The target is a CENP-V/GFA domain-containing protein from a Dothideomycetes fungus, and the binder is a nanobody.

Target sequence: MTPPPRPPPNHISGSCLCRSITYTLSFPSDSTPWPPTVQSCQCTMCRKHTASLLPIFLVLRPSSGQIAPWPLDAERHLGKNTTYTEYASSENGLRGFCSRCGSSLLFRNRRQDAGDQKERESQETMDLFVGTLDEKWLVDDREMAKALATPNELQFWCKHAVQGVTDVVRGGTRLETVRGTEMD

Starting nanobody: QVQLVESGGGSVQPGESLRLSCQASGRDFRLFTMAWYRQAPGKQRELVARILISGIASYGDSAWGRFTISRDNTRNTVYLQMTSLNVEDTAVYYCNGAVVSLDSRGRYDYYWGRGTQVTVSS

Predicted complex (target, then binder):
Amino acid sequence: MTPPPRPPPNHISGSCLCRSITYTLSFPSDSTPWPPTVQSCQCTMCRKHTASLLPIFLVLRPSSGQIAPWPLDAERHLGKNTTYTEYASSENGLRGFCSRCGSSLLFRNRRQDAGDQKERESQETMDLFVGTLDEKWLVDDREMAKALATPNELQFWCKHAVQGVTDVVRGGTRLETVRGTEMD
Amino acid sequence: QVQLVESGGGSVQPGESLRLSCQASGRDFRLFTMAWYRQAPGKQRELVARILISGIASYGDSAWGRFTISRDNTRNTVYLQMTSLNVEDTAVYYCNGAVVSLDSRGRYDYYWGRGTQVTVSS
């Protein structure tokens, strides 16, 4: 296939259940092209945080303008209360949720240097749970839903897969363990 | 340590084709999302093409319809086939690799090659 698919609409929306937290996603073709990176994780922390056997998430770079507002509690700087809350699940792991309705929204790492590795760049990303996308992107448009929900990078902690249930999801590279959780 | 080495650059005339290669070493290539960026004099570096671990390819507006990114995991190599080149494609082309950090969760490490010059002149 020589010509690639064109990017989808500029704006993909989502929210928590009670809608007190809303966001819009964008994928400018010259910096952060379509489709987004889609991953999954079956570690204990991701399952407990989301109450899902197979949390699927988008990997976004907020500094590239892929999500607005950012941070999700940006209204706090305008003197407004927000329901966005983070739980520190480890020294570096932050899990975002809505304090009113309980919806799990994201996982992110604290901003820290990657140690003493000078020859590489490290950038903050955040994992946005696809279940918080608005229904029109997950139900009304089958091609869009497939693009947003099909893993195309990494599937983490596949050693925890429930045989015949969560191990049937294909896409990307399946890893037995590794990143996305801090549990041992 | 990760190294990315580009090759295949050179001078061509408008309408001609070039194929760039980037060979990776130092870590498991199958865990990398690979990309080509370019930077023309006086301009900011821009994305040309990206290929996900799954093989899904994406293109910047300047490359759409003319360039093709591909990867060969057995040779640890990513390619950029460029066709219908024009003067505006003149730039240094950089190979980029992105991988989930081994040191931190929720963080990606980005590696860059030194670049290869492509010059399109009439």

The site combines strands and loops. The nanobody's CDR2 lies against target Pro33 to Pro35 and Asn152 to Leu154, while CDR3 reaches target Phe107, Asn109 and the loop from Arg120 to Thr125. Numbering is sequential along each chain and follows no antibody scheme.

Every structure and effect described here is computed by a model, not measured. Each mutant is compared with the parent, the best design up to that point.

## Mutant 1: S58R+G106N

Once S58R+G106N is in the sequence, predicted affinity is much lower. In the parent, CDR2 Ser58 rests on target Pro33 and hydrogen-bonds to the backbone of target Trp34, while CDR3 Gly106 pairs with the backbone of target Thr125. The mutant has no reliable pose. Either larger side chain could crowd these close approaches.

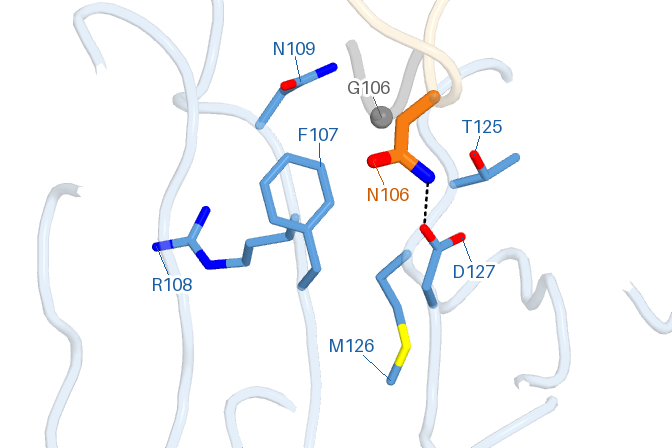
G106N near target Phe107, Asn109 and Thr125, with the old side chain in gray, the new one in orange and target residues in blue. Each close-up shows one of several predicted models, with close polar atoms joined by dashes; the text follows the consensus of the predictions, so the two can differ.

## Mutant 2: L52I+R107Q

In simulations of the complex, L52I+R107Q is predicted to bind far less favorably than the parent. CDR2 Leu52 normally lies against target Asn152 and Glu153, and CDR3 Arg107 against target Gln112. Isoleucine branches closer to the backbone and glutamine removes a charge, but without a dependable pose the cause stays unclear.

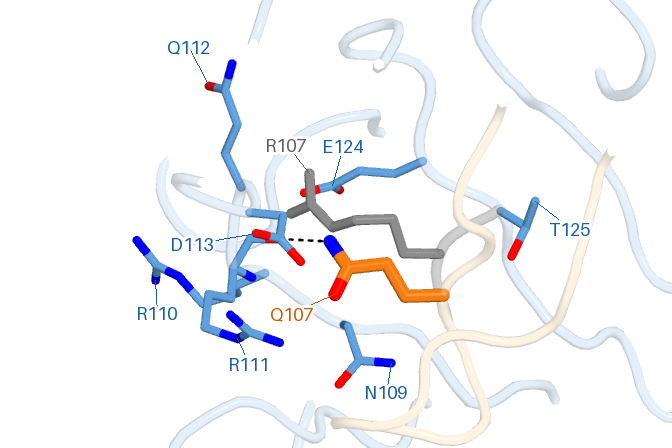
R107Q near target Asn109, Arg111 and Gln112.

## Mutant 3: Y59I+R107N

Y59I+R107N appears to impair predicted binding. CDR2 Tyr59 only grazes target Ser29, and isoleucine makes no lasting contact. The shorter Asn107 meets target Asn109 instead of Gln112, and binder Gly106 loses its backbone pairing with target Thr125. That disturbance in CDR3 may be the cost.

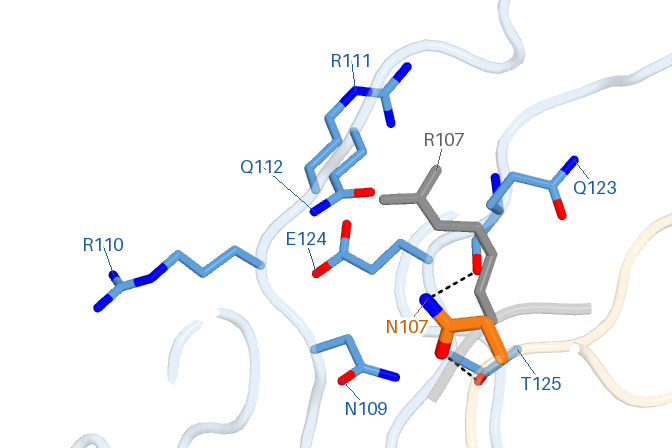
R107N near target Asn109, Gln112 and Thr125.

## Mutant 4: L52S+Y110F

Put simply, L52S+Y110F is predicted to make the binder stick much less tightly. Serine removes most of the side chain that meets target Asn152 and Glu153. Phenylalanine takes the hydroxyl from CDR3 Tyr110, which lies on target Gln123 and pairs with the backbone of target Glu121. The model finds no convincing pose to separate the effects.

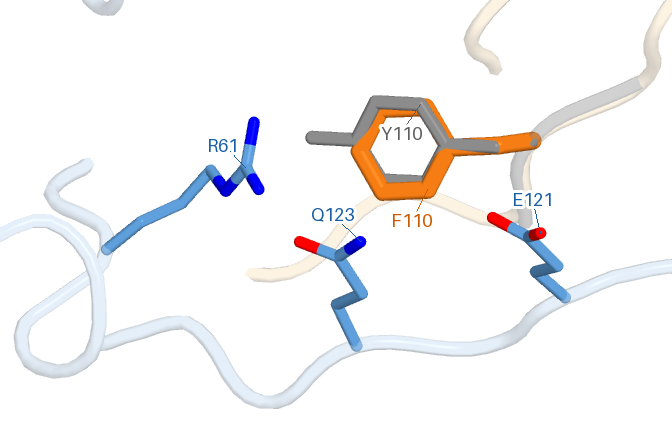
Y110F overlaid on the parent's pose, near target Arg61, Glu121 and Gln123.

## Mutant 5: R27V+Y59I

With R27V+Y59I in the sequence, predicted affinity is about the same, and the parent stays. CDR1 position 27 has no stable target contact before or after, and position 59 gives up only its light touch on target Ser29. Binder Arg107 gains contacts with target Ser122 and Glu124, without evident benefit. Since Y59I seems tolerated, R107N is the likelier problem in mutant 3.

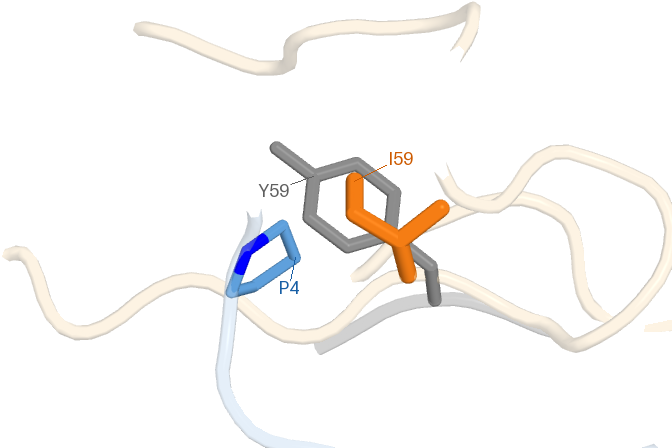
Y59I near target Pro4.

## Mutant 6: S54G+Y59I

In the modelled complex, S54G+Y59I is predicted to bind less favorably than the parent. CDR2 Ser54 nestles against target Asn152 and hydrogen-bonds to its backbone through both side chain and main chain. Glycine keeps none of this, and framework Trp64 also leaves target Pro4. Given the apparent tolerance of Y59I, the missing serine probably explains the drop.

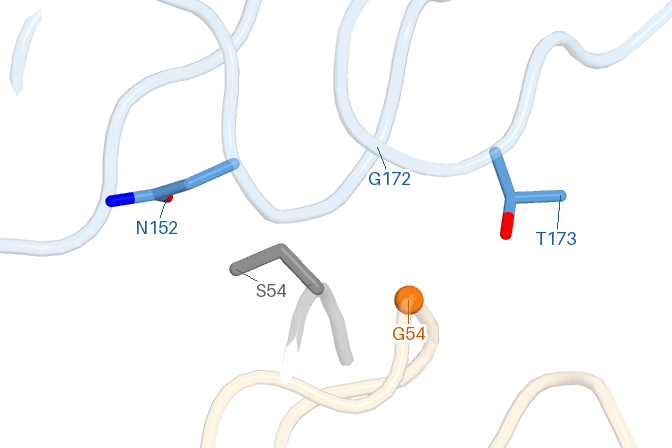
S54G near target Asn152, Gly172 and Thr173.

## Mutant 7: I53P+R107I

I53P+R107I appears to improve predicted binding, and this mutant becomes the parent. In CDR2, Pro53 stays against target Glu153 but gives up isoleucine's backbone hydrogen bond to it and the contact with target Leu154. Ile107 packs against target Asn109 and Arg111 in place of Gln112, and binder Arg30 gains a backbone hydrogen bond to target Thr173.

Proline may steady CDR2, while isoleucine offers a nonpolar surface and removes a positive charge near the target's arginine. Neither substitution is tested alone.

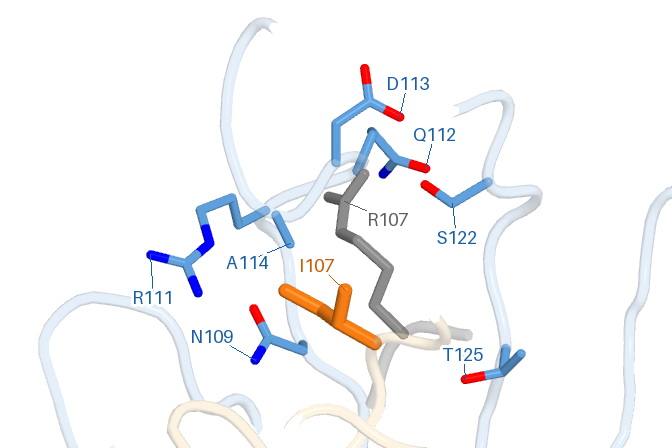
R107I near target Asn109, Arg111 and Gln112.

## Mutant 8: S54F+S58N

In plain terms, S54F+S58N is expected to loosen the binder's hold greatly. Both CDR2 serines hydrogen-bond to the target backbone in the parent, at Asn152 and Trp34 respectively. No trustworthy pose remains, perhaps because a phenyl ring and an amide cannot stand in for small hydroxyls.

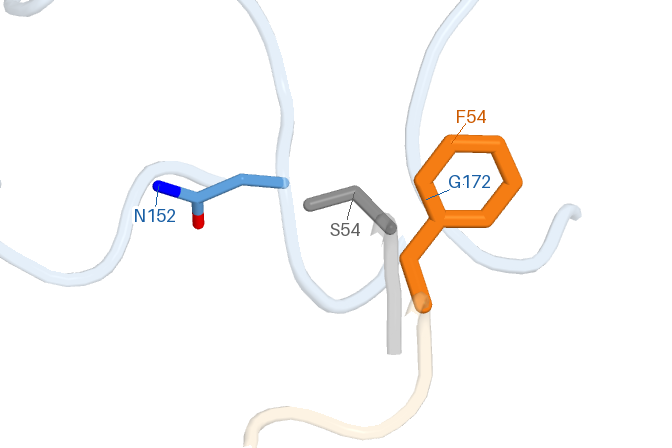
S54F near target Asn152 and Gly172.

## Mutant 9: I107P+Y110F

Once I107P+Y110F is introduced, predicted affinity is lower. Pro107 only brushes target Asn109, whereas isoleucine covers both it and Arg111. Binder Tyr110 hydrogen-bonds to target Arg61 in this parent, and phenylalanine, lacking the hydroxyl, keeps just a faint contact. Either loss could matter.

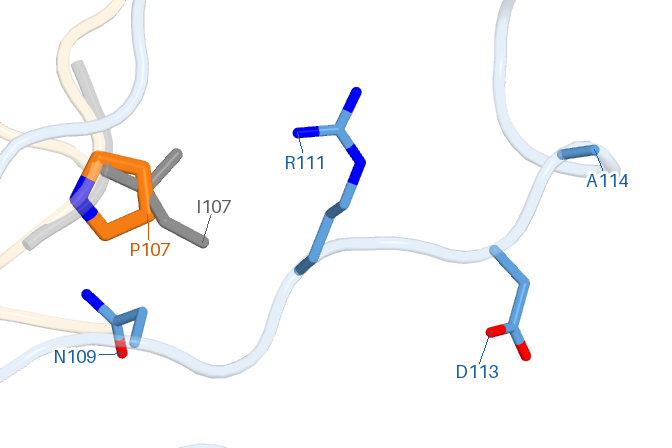
I107P near target Asn109 and Arg111.

## Mutant 10: R30H+D103P

In simulations, R30H+D103P is predicted to bind less favorably than the parent. CDR1 His30 trades arginine's packing and backbone hydrogen bond at target Thr173 for a hydrogen bond to target Glu182. CDR3 position 103 is marginal with either residue. New contacts form around target Arg179, including a salt bridge from binder Asp28, but binder Leu31 leaves target Leu175 and binder Ser54 loses its backbone pairing with target Asn152. The losses seem to outweigh the gains.

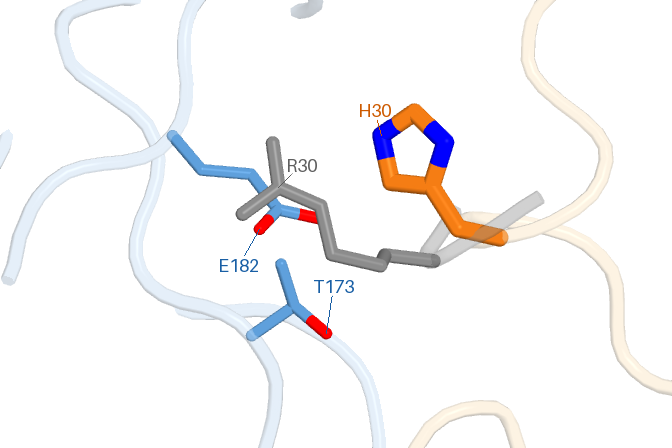
R30H near target Thr173 and Glu182.

## Mutant 11: L102D+R105H

L102D+R105H appears to impair predicted binding severely. CDR3 Arg105 lies against target Phe57, Phe107 and Thr181 and forms a salt bridge with target Asp127, despite the nearby target Arg95. The shorter, largely neutral histidine touches target Phe107 and Phe156 but makes only a hydrogen bond to Asp127.

Asp102 gains a backbone hydrogen bond to target Arg179, which leucine hardly reaches, while binder Arg30 and Ser54 each lose one. The missing salt bridge is a plausible cause, though it is not isolated.

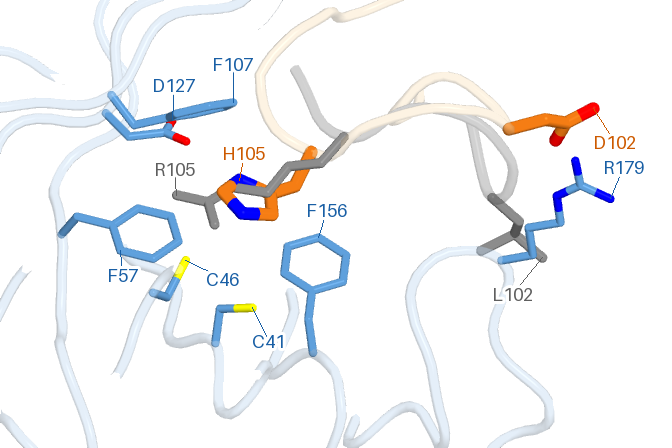
R105H+L102D near target Phe57, Phe107, Asp127 and Arg179.

## Mutant 12: V100P+L102E

Put simply, V100P+L102E is predicted to leave the binder sticking about as before, so the parent is kept. CDR3 Pro100 retains valine's contact with target Leu154 but not Phe156, and binder Arg105 loses target Phe57. Glu102, like leucine, scarcely touches target Arg179. Tolerance of an acid here points further toward R105H as the problem in mutant 11.

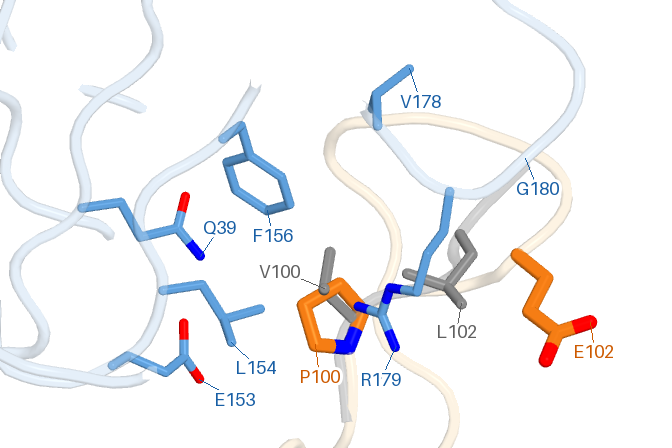
V100P+L102E near target Leu154, Phe156 and Arg179.

## Mutant 13: R50K+S58T

With R50K+S58T in place, predicted affinity is much lower. CDR2 Arg50 rests on target Pro33 and hydrogen-bonds to the backbone of target Pro35, whereas lysine holds no steady contact. Thr58 lies along target Pro33 to Pro35 but lacks serine's hydrogen bond. The pose shifts, and binder Tyr108 leaves target Thr125. Even conservative substitutions seem to miss the geometry this loop requires.

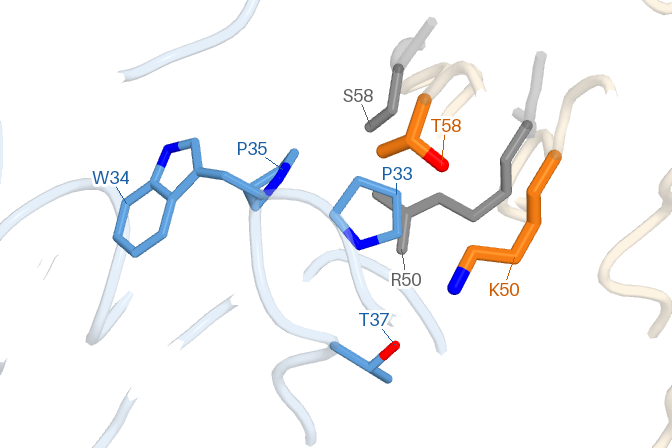
R50K+S58T near target Pro33, Trp34 and Pro35.

## Mutant 14: R30S+S58N

In the simulated complex, R30S+S58N is predicted to bind far less favorably than the parent. Ser30 loses arginine's hold on target Thr173. Asn58 still touches target Pro33 but makes no hydrogen bond to Trp34. Every mutant replacing Ser58 fares much worse in the predictions, although each carries a second substitution.

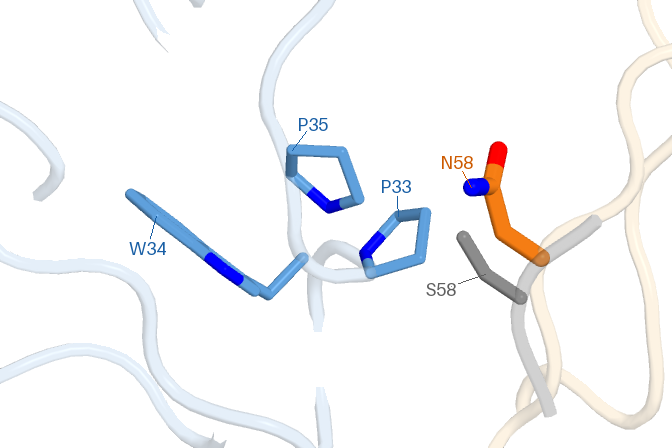
S58N near target Pro33, Trp34 and Pro35.

## Mutant 15: L31I+L52F

L31I+L52F appears to improve predicted binding, and this mutant is the new parent. CDR1 Ile31 packs against target Leu154 instead of Leu175. Leu52 reaches only target Asn152 in the previous parent, while Phe52 also covers target Pro36 and Thr37. Aromatic rings pack well against proline, and this one may help by bridging two target loops, though L31I could contribute too.

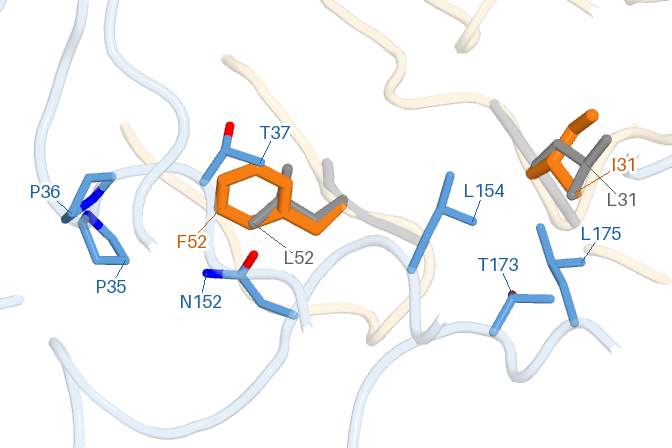
L31I+L52F near target Pro36, Thr37, Asn152 and Leu154.

## Mutant 16: F52V+P53H

In short, F52V+P53H is expected to make the binder stick far less tightly. Valine is probably too short to span target Pro36, Thr37 and Asn152, and histidine replaces the compact proline against target Glu153. No reliable pose emerges, so these explanations remain tentative.

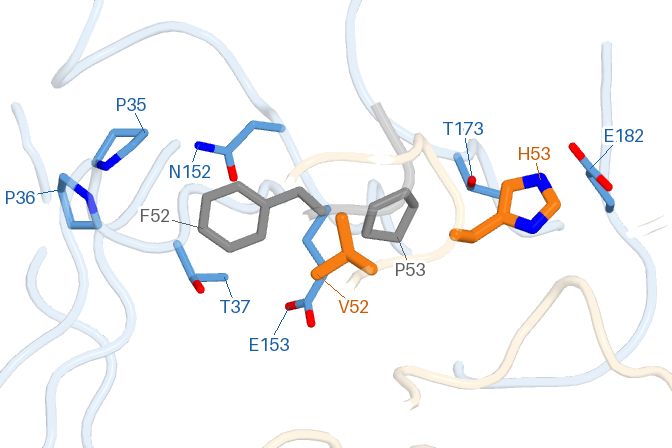
F52V+P53H near target Pro36, Thr37, Asn152 and Glu153.

## Mutant 17: S54G+G106T

Once S54G+G106T is in the sequence, predicted affinity is lower. Gly54 again loses the hydrogen bonds to target Asn152, and binder Phe52 slips off target Pro36. Thr106 pairs with the backbone of target Thr125 and adds contact with target Phe107, but binder Arg105 and Ile107 lose target Asn109. The added side chain may displace its neighbors.

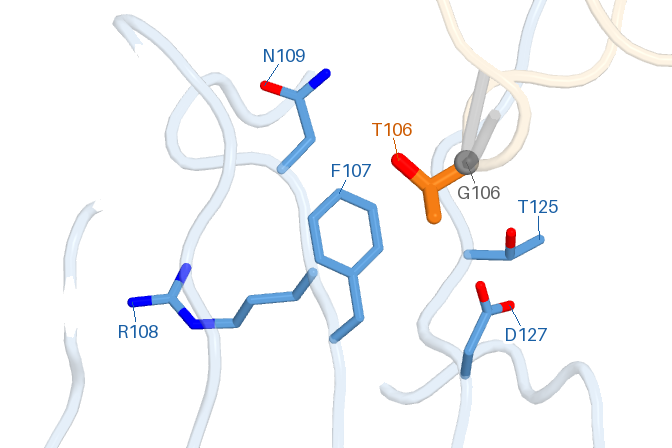
G106T near target Phe107, Asn109 and Thr125.

## Mutant 18: F52L+G106T

In simulations, F52L+G106T is predicted to bind less favorably than the parent. Leu52 keeps target Asn152 but loses Pro36 and Thr37. Thr106 touches target Phe107 and hydrogen-bonds to target Asn109 and Thr125, and nearby CDR3 residues gain hydrogen bonds. However, binder Arg105 loses its bond to target Asn109, and framework Asp61 its bond to target Ser29. The gains apparently fail to offset these losses and the missing ring.

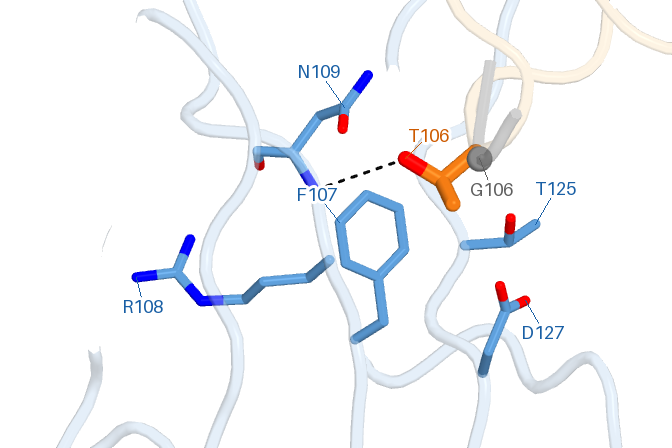
G106T near target Phe107, Asn109 and Asp127.

## The resulting design

The best design overall is mutant 15, carrying L31I+L52F+I53P+R107I. Its predicted binding is far better than the starting nanobody's, and its interface is modelled with confidence.

Final sequence: QVQLVESGGGSVQPGESLRLSCQASGRDFRIFTMAWYRQAPGKQRELVARIFPSGIASYGDSAWGRFTISRDNTRNTVYLQMTSLNVEDTAVYYCNGAVVSLDSRGIYDYYWGRGTQVTVSS

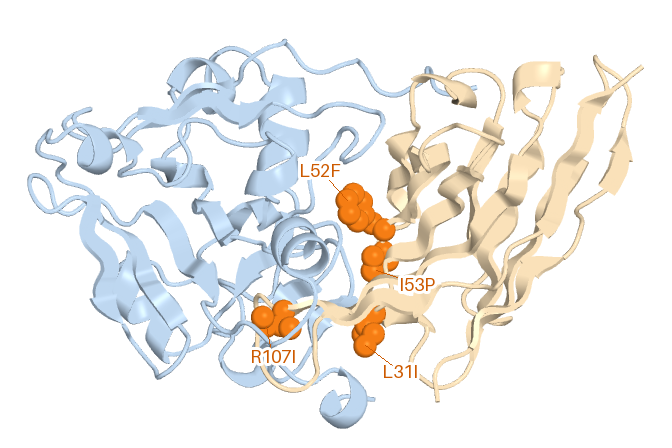
The final complex, with the target in pale blue, the binder in pale orange and side chains that differ from the start as orange spheres.

## What the target favors

Because substitutions come in pairs, preferences at single positions are inferences. In CDR2, the predictions favor Arg50, Ser54 and Ser58, which hydrogen-bond to the target backbone at Pro35, Asn152 and Trp34. They also favor an aromatic ring at position 52 spanning target Pro36, Thr37 and Asn152, followed by a compact proline at 53. In CDR1, they favor Arg30 against target Thr173 and nonpolar Ile31 against target Leu154.

In CDR3, the predictions favor the long, positive Arg105 reaching past the target's phenylalanines to Asp127, glycine at 106, nonpolar isoleucine at 107 against target Asn109, and the Tyr110 hydroxyl toward target Arg61. Binder positions 27, 59, 100 and 102 seem to tolerate the substitutions in mutants 5 and 12. The changes to avoid are replacing either CDR2 serine, shortening the contacting arginines, and putting a smaller residue at 52, even when new contacts appear elsewhere.